# Swapping side chains on a minibinder for a Shewanella DUF2057 protein

The surface this binder covers runs from a helix of the target across neighbouring strands and loops. The target is a DUF2057 family protein from Shewanella, possibly one domain of it, and the binder is a helical chain of 75 residues.

Target sequence: MKAQHIVLYSILLLMASQVQGASLSVGDNLKIESINGQRVNAQEVELKEGIHMVALKFSDFYVINAEDSGWVRSEPLFTRVQIEQGEAVMLQTHPLHSEEEAQEFLEDPVVNLVSNKRADGRQMLMNQSQIVTHLLQGK

Starting binder: QNIIEEIKKQILEFYQNYMKKIEELEERKEEIEEEEEEDDEEIEKLEEEIEILKKQMNQEFVKLLQILFDLEDLQ

Here is the predicted structure of the unmutated complex.
């Protein structure tokens, strides 16, 4: 029993280490709503290398005072993320400590891109109306 | 190239059509809210209709945008 399980477990570990996929994850105040047009609603997905269209949703809860609090939620926010083979990418906001800071973030949403293979960067997001405006300007 | 421009035009028309419908419902809701005896049930019904339209628009927008990107990547 023990020897058979050890061999099976070792084979599974070897197969996992030989298959390296890329992944995308997001911070706690974000959710991955879709990838390449397919709904996923997840905090982390495995992806192949390449460029992916990612739709995110922002959602966080803020206390305004002892008797008033509320959620700040966004419409879908879109970006195209280039992911390299075997890369793990995380998208996250800077710290947001109040409803006012969250609203300011949503007016021009830029997230941090953290990677295990390349230097950290910034990733711009656009909502639907910003994308439509961009398309009308010949893009 | 012509196909890509046609899809962009369809995305624009689709978005504008949905936004027009949503705007009309928002205006109707505002008119009811200005009445001295507000009809809260009608307001809630309009808010539900607006949310449904926004969800439908978002779902279709994602599909159309993906089609556009797929076509652009083939060029």
């Amino acid at each position: 029993m023990k020897a058979q399980h050890i061999v099976l477990y070792s084979i599974l570990l070897l197969m996992a280490s030989q298959v390296q996929g890329a992944s995308l994850s997001v911070g706690d105040n974000l959710k991955i709503e879709s990838i390449n047009g397919q709904r996923v609603n997840a905090q982390e997905v495995e992806l192949k290398e390449g460029i992916h269209m990612v739709a995110l949703k922002f959602s966080d809860f803020y206390v305004i005072n002892a008797e008033d609090s509320g959620w700040v939620r966004s419409e879908p926010l879109f970006t195209r993320v280039q992911i390299e083979q075997g890369e793990a990418v995380m998208l996250q906001t800077h710290p947001l400590h109040s409803e006012e800071e969250a609203q300011e973030f949503l007016e021009d949403p830029v997230v941090n891109l953290v990677s295990n293979k390349r230097a950290d960067g910034r990733q711009m997001l656009m909502n639907q109306s910003q994308i439509v405006t961009h398309l009308l300007q010949g893009k | 190239q012509n196909i890509i421009e046609e899809i962009k035009k369809q995305i624009l028309e689709f978005y504008q059509n949905y936004m027009k419908k949503i705007e009309e419902l928002e205006e109707r809701k505002e008119e009811i809210e200005e009445e001295e005896e507000e009809d809260d049930e009608e307001i809630e019904k309009l808010e539900e209709e607006i949310e449904i339209l926004k969800k439908q628009m978002n779902q279709e927008f994602v599909k159309l945008l993906q089609i556009l990107f797929d076509l652009e990547d083939l060029q």

The structures and binding effects here are model predictions, and experiments might show otherwise. Each trial is compared with the reference, the best design up to that point.

## Leu12Trp

True or false: the Leu12Trp variant binds less tightly than the reference? True, it is predicted to bind far less tightly. Leu12, on the binder's first helix, rests against the target's Leu136. With tryptophan there, no reliable binding arrangement emerges, perhaps because its double ring is too bulky for the spot.

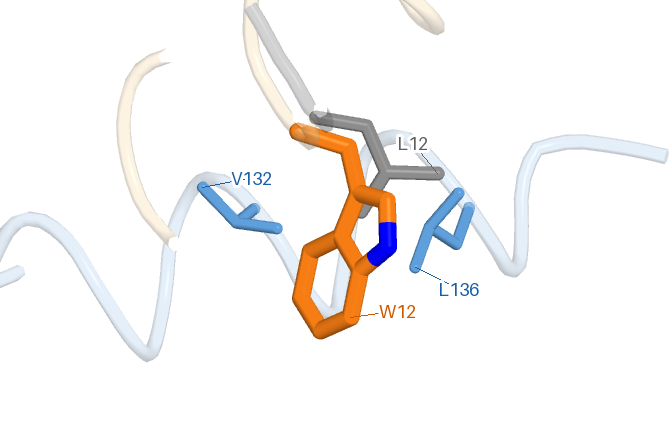
Leu12Trp near the target's Val132 and Leu136, with the old side chain gray, the new one orange and target residues blue. These views use one predicted model apiece and draw its polar contacts as dashes; a bond that most other predictions lack is treated as absent in the text.

## Leu68Trp

Does Leu68Trp favour binding or disfavour it? The prediction disfavours it. Leu68, on the binder's second helix, meets the target's Leu135. The variant's placement is uncertain, but a rigid ring plausibly fits this contact less well than leucine does.

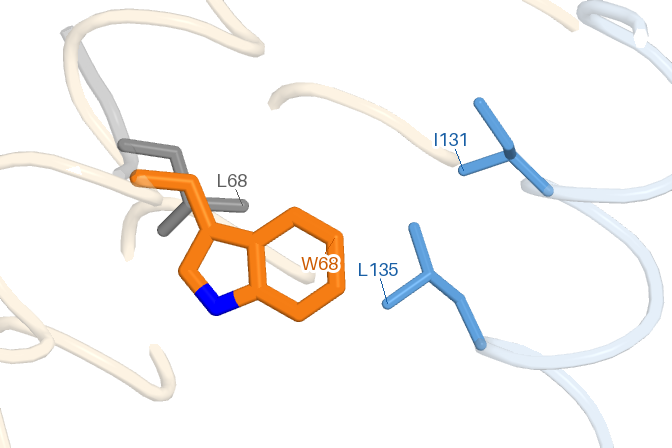
Leu68Trp beside the target's Ile131 and Leu135.

## Lys8Tyr + Asn58Tyr

Would Lys8Tyr + Asn58Tyr tighten or loosen the grip? Loosen it, in the model. The binder's Lys8 only grazes the target's Lys139, while its Asn58 lies against target Pro76 and hydrogen-bonds to Gln128. Tyrosine may be too long to keep that bond, but with no dependable complex, either swap could be responsible.

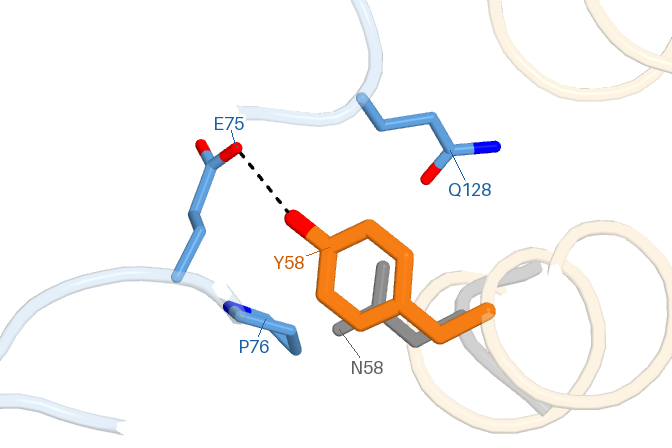
Asn58Tyr with the target's Glu75, Pro76 and Gln128.

## Lys8Glu + Gln66Met

Is Lys8Glu + Gln66Met a stronger binder, a weaker one, or no change? A far weaker one, as computed. The first swap reverses a charge at the interface's edge. The second removes an amide that sits against the target's Asn36 and Met53. The variant finds no convincing fit, and the old contacts do not explain so large a drop.

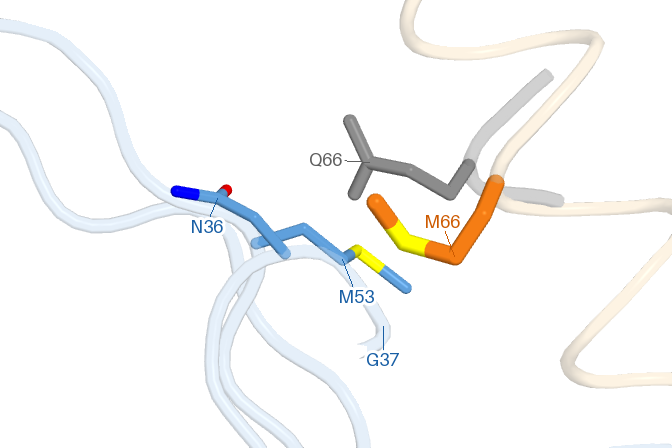
Gln66Met near the target's Asn36, Gly37 and Met53.

## Tyr15Trp + Leu65Asn

True or false: Tyr15Trp + Leu65Asn binds less tightly than the reference? True, and the predicted loss is large. The binder's Tyr15 covers the target's Ser129 and Val132, and its Leu65 nestles among target Met53, Phe78 and Ile131. Burying polar asparagine there is probably costly, though the bulkier tryptophan may also contribute, and the resulting placement is unreliable.

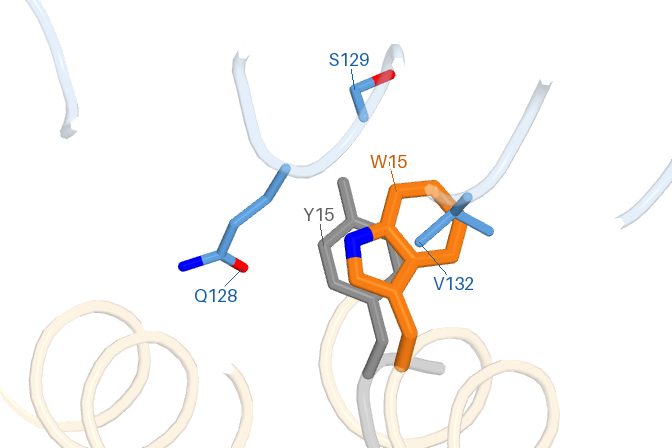
Tyr15Trp with the target's Gln128, Ser129 and Val132.

## Tyr15Trp + Phe61Trp + Leu65Phe

Does Tyr15Trp + Phe61Trp + Leu65Phe favour binding or disfavour it? The model strongly disfavours it. The binder's Phe61 sits centrally, against the target's Phe78, Gln128, Ile131 and Val132. Enlarging it along with binder residues 15 and 65 may overfill the interface, and the chains no longer settle together convincingly.

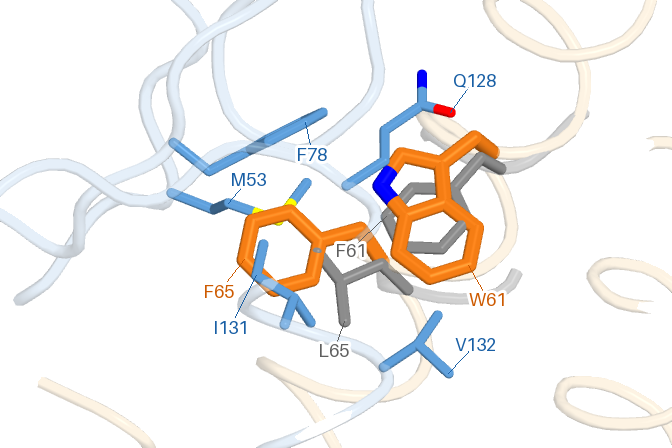
Phe61Trp + Leu65Phe laid onto the earlier design's pose, with the target's Met53, Phe78, Gln128, Ile131 and Val132.

## Phe69Leu

Would Phe69Leu tighten or loosen the grip? It is expected to loosen it greatly. The binder's Phe69 lies against the target's Met53 and Arg80, and the leucine variant has no trustworthy placement. Leucine is also hydrophobic, so the missing ingredient is probably the ring's breadth or reach.

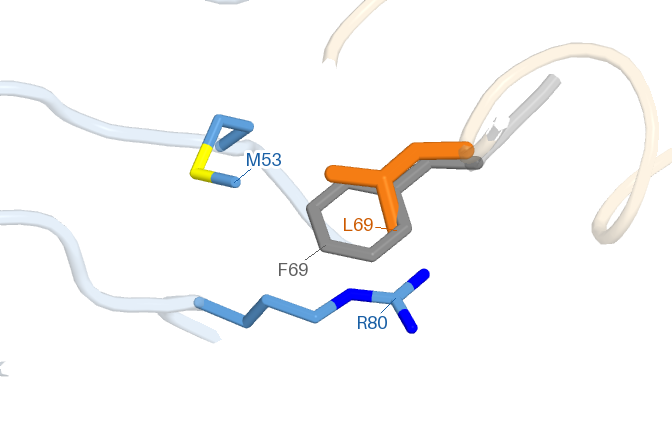
Phe69Leu beside the target's Met53 and Arg80.

## Phe61Pro + Asp73Glu

Is Phe61Pro + Asp73Glu stronger, weaker or unchanged? Far weaker, by prediction. Proline removes the binder's central ring and tends to kink helices. Glutamate keeps the charge that binder Asp73 uses in a salt bridge with the target's Arg80. Proline is the likelier cause, but the swaps are not separated and no clear complex emerges.

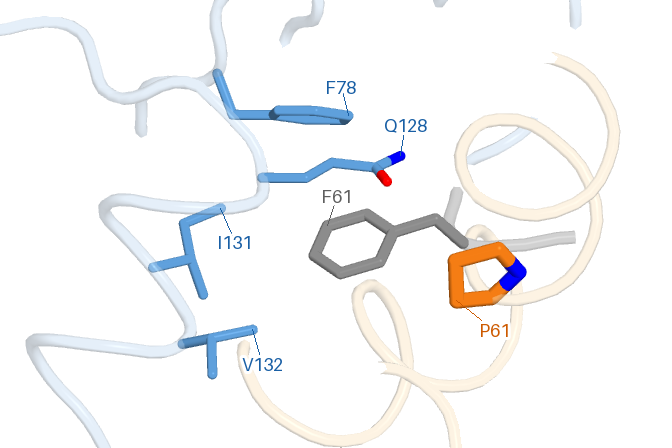
Phe61Pro with the target's Phe78, Gln128, Ile131 and Val132.

## Tyr15Phe + Phe61Met + Phe69Tyr

True or false: Tyr15Phe + Phe61Met + Phe69Tyr binds less tightly than the reference? True, the computed binding is far weaker. The binder loses a hydroxyl near the target's Ser129, gains one near target Arg80, and trades its central ring for a flexible chain. These modest changes together leave its position in doubt, and none can be singled out.

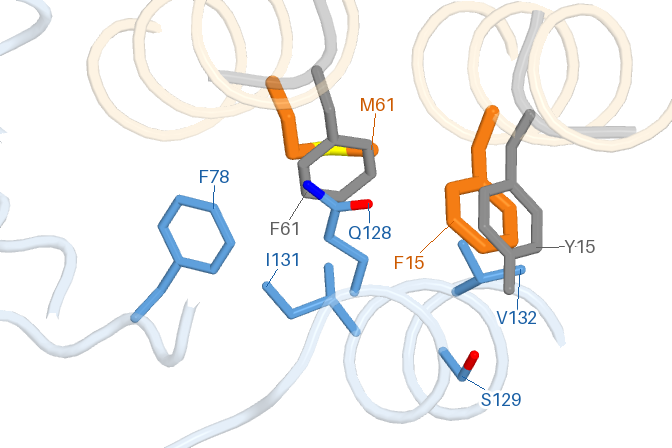
Phe61Met + Tyr15Phe with the target's Phe78, Gln128, Ser129, Ile131 and Val132.

## Phe69Trp

Does Phe69Trp favour binding or disfavour it? The prediction strongly favours it. Tryptophan keeps the contacts with the target's Met53 and Arg80 and also reaches its Phe78, Thr79 and Ile131. The broader ring seems to fill space that phenylalanine leaves open, which fits the loss seen with the smaller leucine.

Elsewhere, binder Leu12 gains a contact with target Leu135, binder Met57 meets target Gln128, and binder Glu72 forms a salt bridge with target Arg80. The binder's Asn58 loses its hydrogen bond, and its Phe61 and Val62 leave target Val132 and Gly37, respectively. This variant becomes the reference.

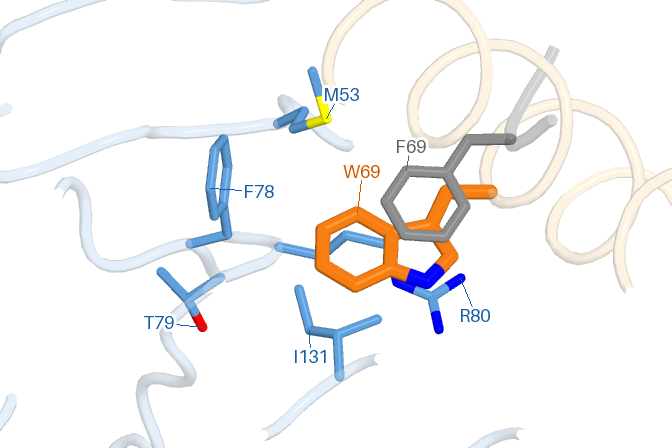
Phe69Trp with the target's Met53, Phe78, Thr79, Arg80 and Ile131.

## Gln1Ser + Met57Arg + Val62Thr

Would Gln1Ser + Met57Arg + Val62Thr tighten or loosen the grip? Tighten it, the model says. Where the binder's Met57 simply touches the target's Gln128, arginine hydrogen-bonds to it and forms a salt bridge with target Glu75. Binder Thr62 keeps valine's contact with target Phe78, and the binder's first residue makes no lasting contact either way.

The binder's Asn58 and Phe61 regain their starting contacts, while its Trp69 slips off target Phe78, Thr79 and Ile131. Arginine is the plausible source of the gain, though it is not tested alone. All three swaps carry forward.

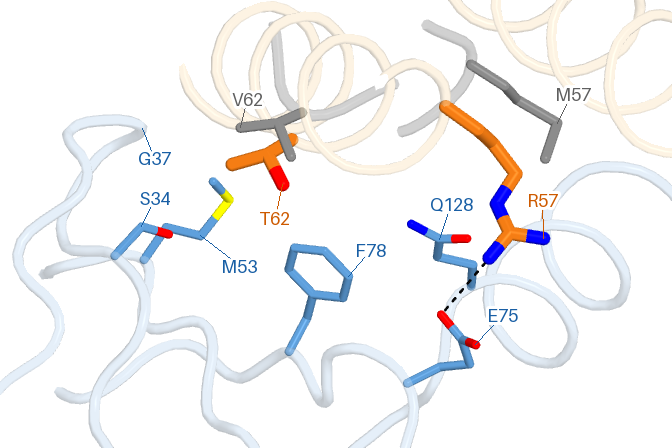
Val62Thr + Met57Arg with the target's Ser34, Gly37, Met53, Glu75, Phe78 and Gln128.

## Ile11Gln + Phe61Leu + Trp69Tyr

Is Ile11Gln + Phe61Leu + Trp69Tyr stronger, weaker or unchanged? Weaker, as modelled. Binder Gln11 gives up isoleucine's contact with the target's Leu135, and binder Leu61 falls short of target Ile131 and Val132. Binder Tyr69 still meets target Met53 and Arg80.

The binder's Leu12 also loses target Val132 and Leu136, its Asn58 loses its hydrogen bond, and its Lys55 nears the like-charged target Arg39. New hydrogen bonds from binder Lys8 and Tyr15 apparently cannot make up for the thinner hydrophobic packing.

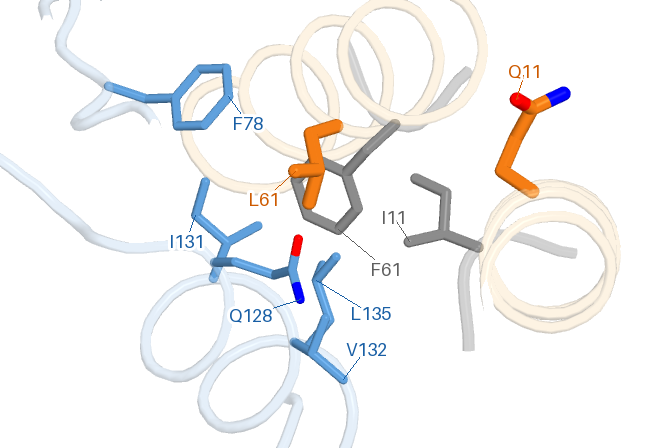
Phe61Leu + Ile11Gln with the target's Phe78, Gln128, Ile131, Val132 and Leu135.

## Leu12Ile + Glu47Gln

True or false: Leu12Ile + Glu47Gln binds less tightly than the reference? False, it is predicted to bind more tightly. Binder Ile12 touches the target's Val132, Leu135 and Leu136 just as leucine does, and binder residue 47 stays clear of the target. The binder's Tyr15 picks up target Ser129, and its Trp69 recovers target Phe78 and Thr79. A subtle reseating may explain the gain, but neither swap can claim it alone. Both join the reference.

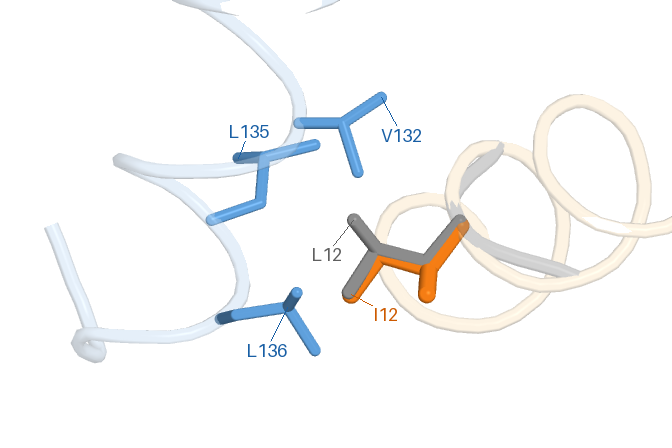
Leu12Ile with the target's Val132, Leu135 and Leu136, the old binder laid onto the new pose.

## Asn58Asp + Glu60Gln + Lys63Gln

Does Asn58Asp + Glu60Gln + Lys63Gln favour binding or disfavour it? Neither, the prediction suggests. Binder Asp58 keeps asparagine's contacts with the target's Pro76 and Gln128, and binder residue 60 remains unengaged. Binder Gln63 adds a hydrogen bond to the backbone of target Gly37, while binder Trp69 loses target Thr79. The reference stays.

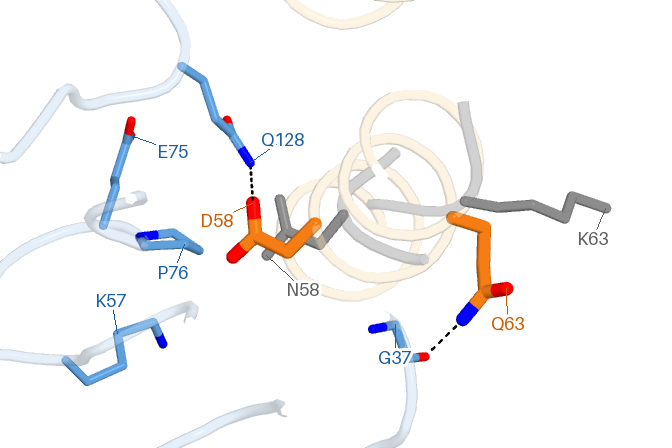
Asn58Asp + Lys63Gln with the target's Gly37, Lys57, Glu75, Pro76 and Gln128.

## Glu13Asp + Asn58Asp

Would Glu13Asp + Asn58Asp tighten or loosen the grip? Likely neither, in the model. Binder residue 13 has no regular partner in either form. Binder Asp58, shaped much like asparagine, again rests on the target's Pro76 and hydrogen-bonds to its Gln128. The swaps are not kept.

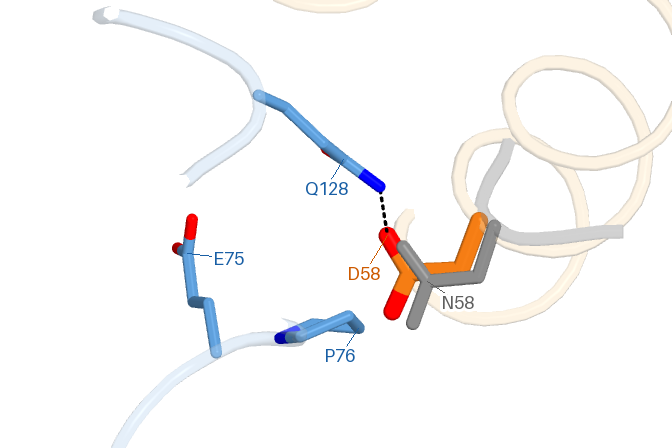
Asn58Asp beside the target's Glu75, Pro76 and Gln128.

## Lys8Gln + Phe61Arg + Glu72Asp

Is Lys8Gln + Phe61Arg + Glu72Asp stronger, weaker or unchanged? Far weaker, as computed. In the reference, binder Lys8 leans on the target's Leu135 and binder Glu72 only brushes target Arg80. Arginine at binder position 61 would bring a charge among the target's Phe78, Ile131 and Val132. That is the likeliest trouble, though the swaps come together and yield no credible complex.

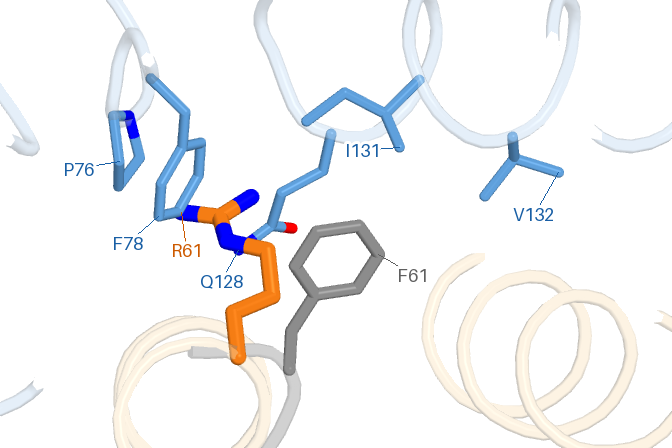
Phe61Arg laid onto the earlier design's pose, with the target's Pro76, Phe78, Gln128, Ile131 and Val132.

## Gln16Asn + Met19Gln + Asp70Asn

True or false: Gln16Asn + Met19Gln + Asp70Asn binds less tightly than the reference? False, predicted binding is roughly equal. The binder's Gln16 loses only a faint touch on the target's Leu136, and its residues 19 and 70 make no sustained contact before or after. The reference stands.

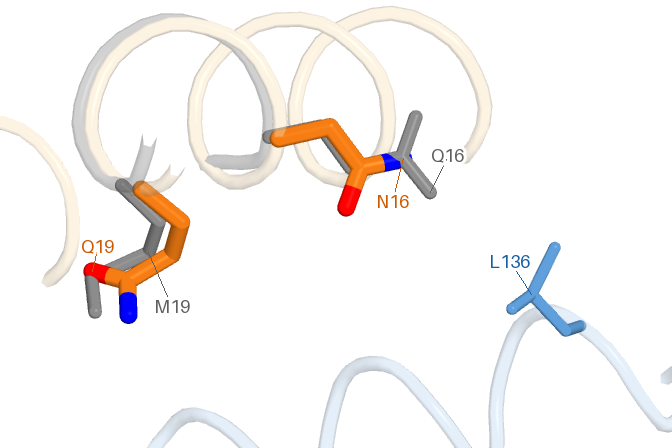
Gln16Asn + Met19Gln near the target's Leu136.

## Asn58Asp + Gln66Asn

Does Asn58Asp + Gln66Asn favour binding or disfavour it? Neither, by prediction. Binder Asp58 again preserves its contacts. The shorter binder Asn66 keeps the target's Asn36 and Met53, adds Gly37, and hydrogen-bonds to Asn36's backbone. A bond at this edge may do little more than replace one to water, and the swaps are not kept.

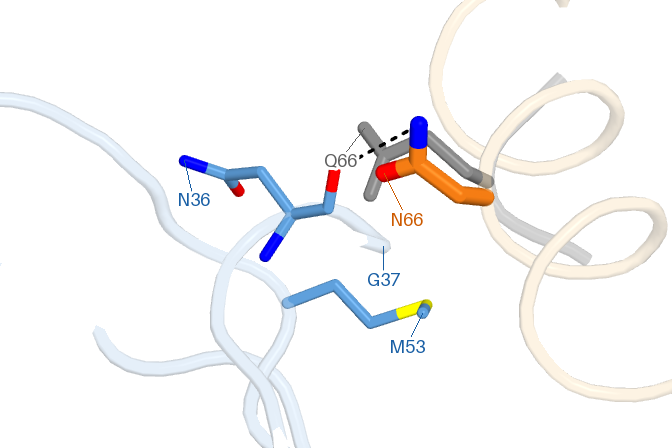
Gln66Asn with the target's Asn36, Gly37 and Met53.

## Gln1Ser + Leu12Ile + Glu47Gln + Met57Arg + Val62Thr + Phe69Trp

These swaps make up the best design overall, which is predicted to bind far better than the start, with a confidently modelled interface.

Final binder: SNIIEEIKKQIIEFYQNYMKKIEELEERKEEIEEEEEEDDEEIEKLQEEIEILKKQRNQEFTKLLQILWDLEDLQ

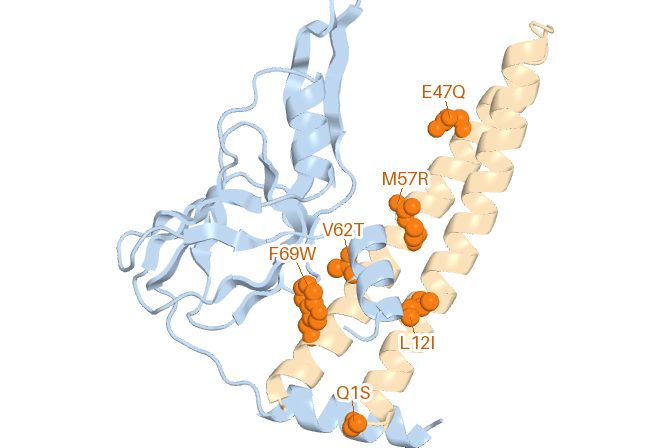
The whole final complex, target pale blue and binder pale orange, with side chains that differ from the start as orange spheres.

What does this target want from a binder? The predictions favour a closely fitted hydrophobic core. Binder Phe61 and Leu65 cover the target's Phe78 and Ile131, and every variant altering either fares worse, though always alongside other swaps. The clearest preference is for tryptophan at binder position 69, over the target's Met53 and Arg80. Along the target's helix, the predictions favour medium aliphatic side chains at binder positions 11, 12 and 68, with Tyr15 kept.

Around that core, the favoured design pairs binder Arg57 with target Glu75 and binder Asp73 with target Arg80. Binder position 58 takes asparagine or aspartate to hydrogen-bond with target Gln128. The predictions argue against tryptophan at binder positions 12 and 68 and leucine at 69, and less directly against charge, polar groups or proline in the core. Extra hydrogen bonds to the target's loop at Asn36 and Gly37 bring no evident predicted gain.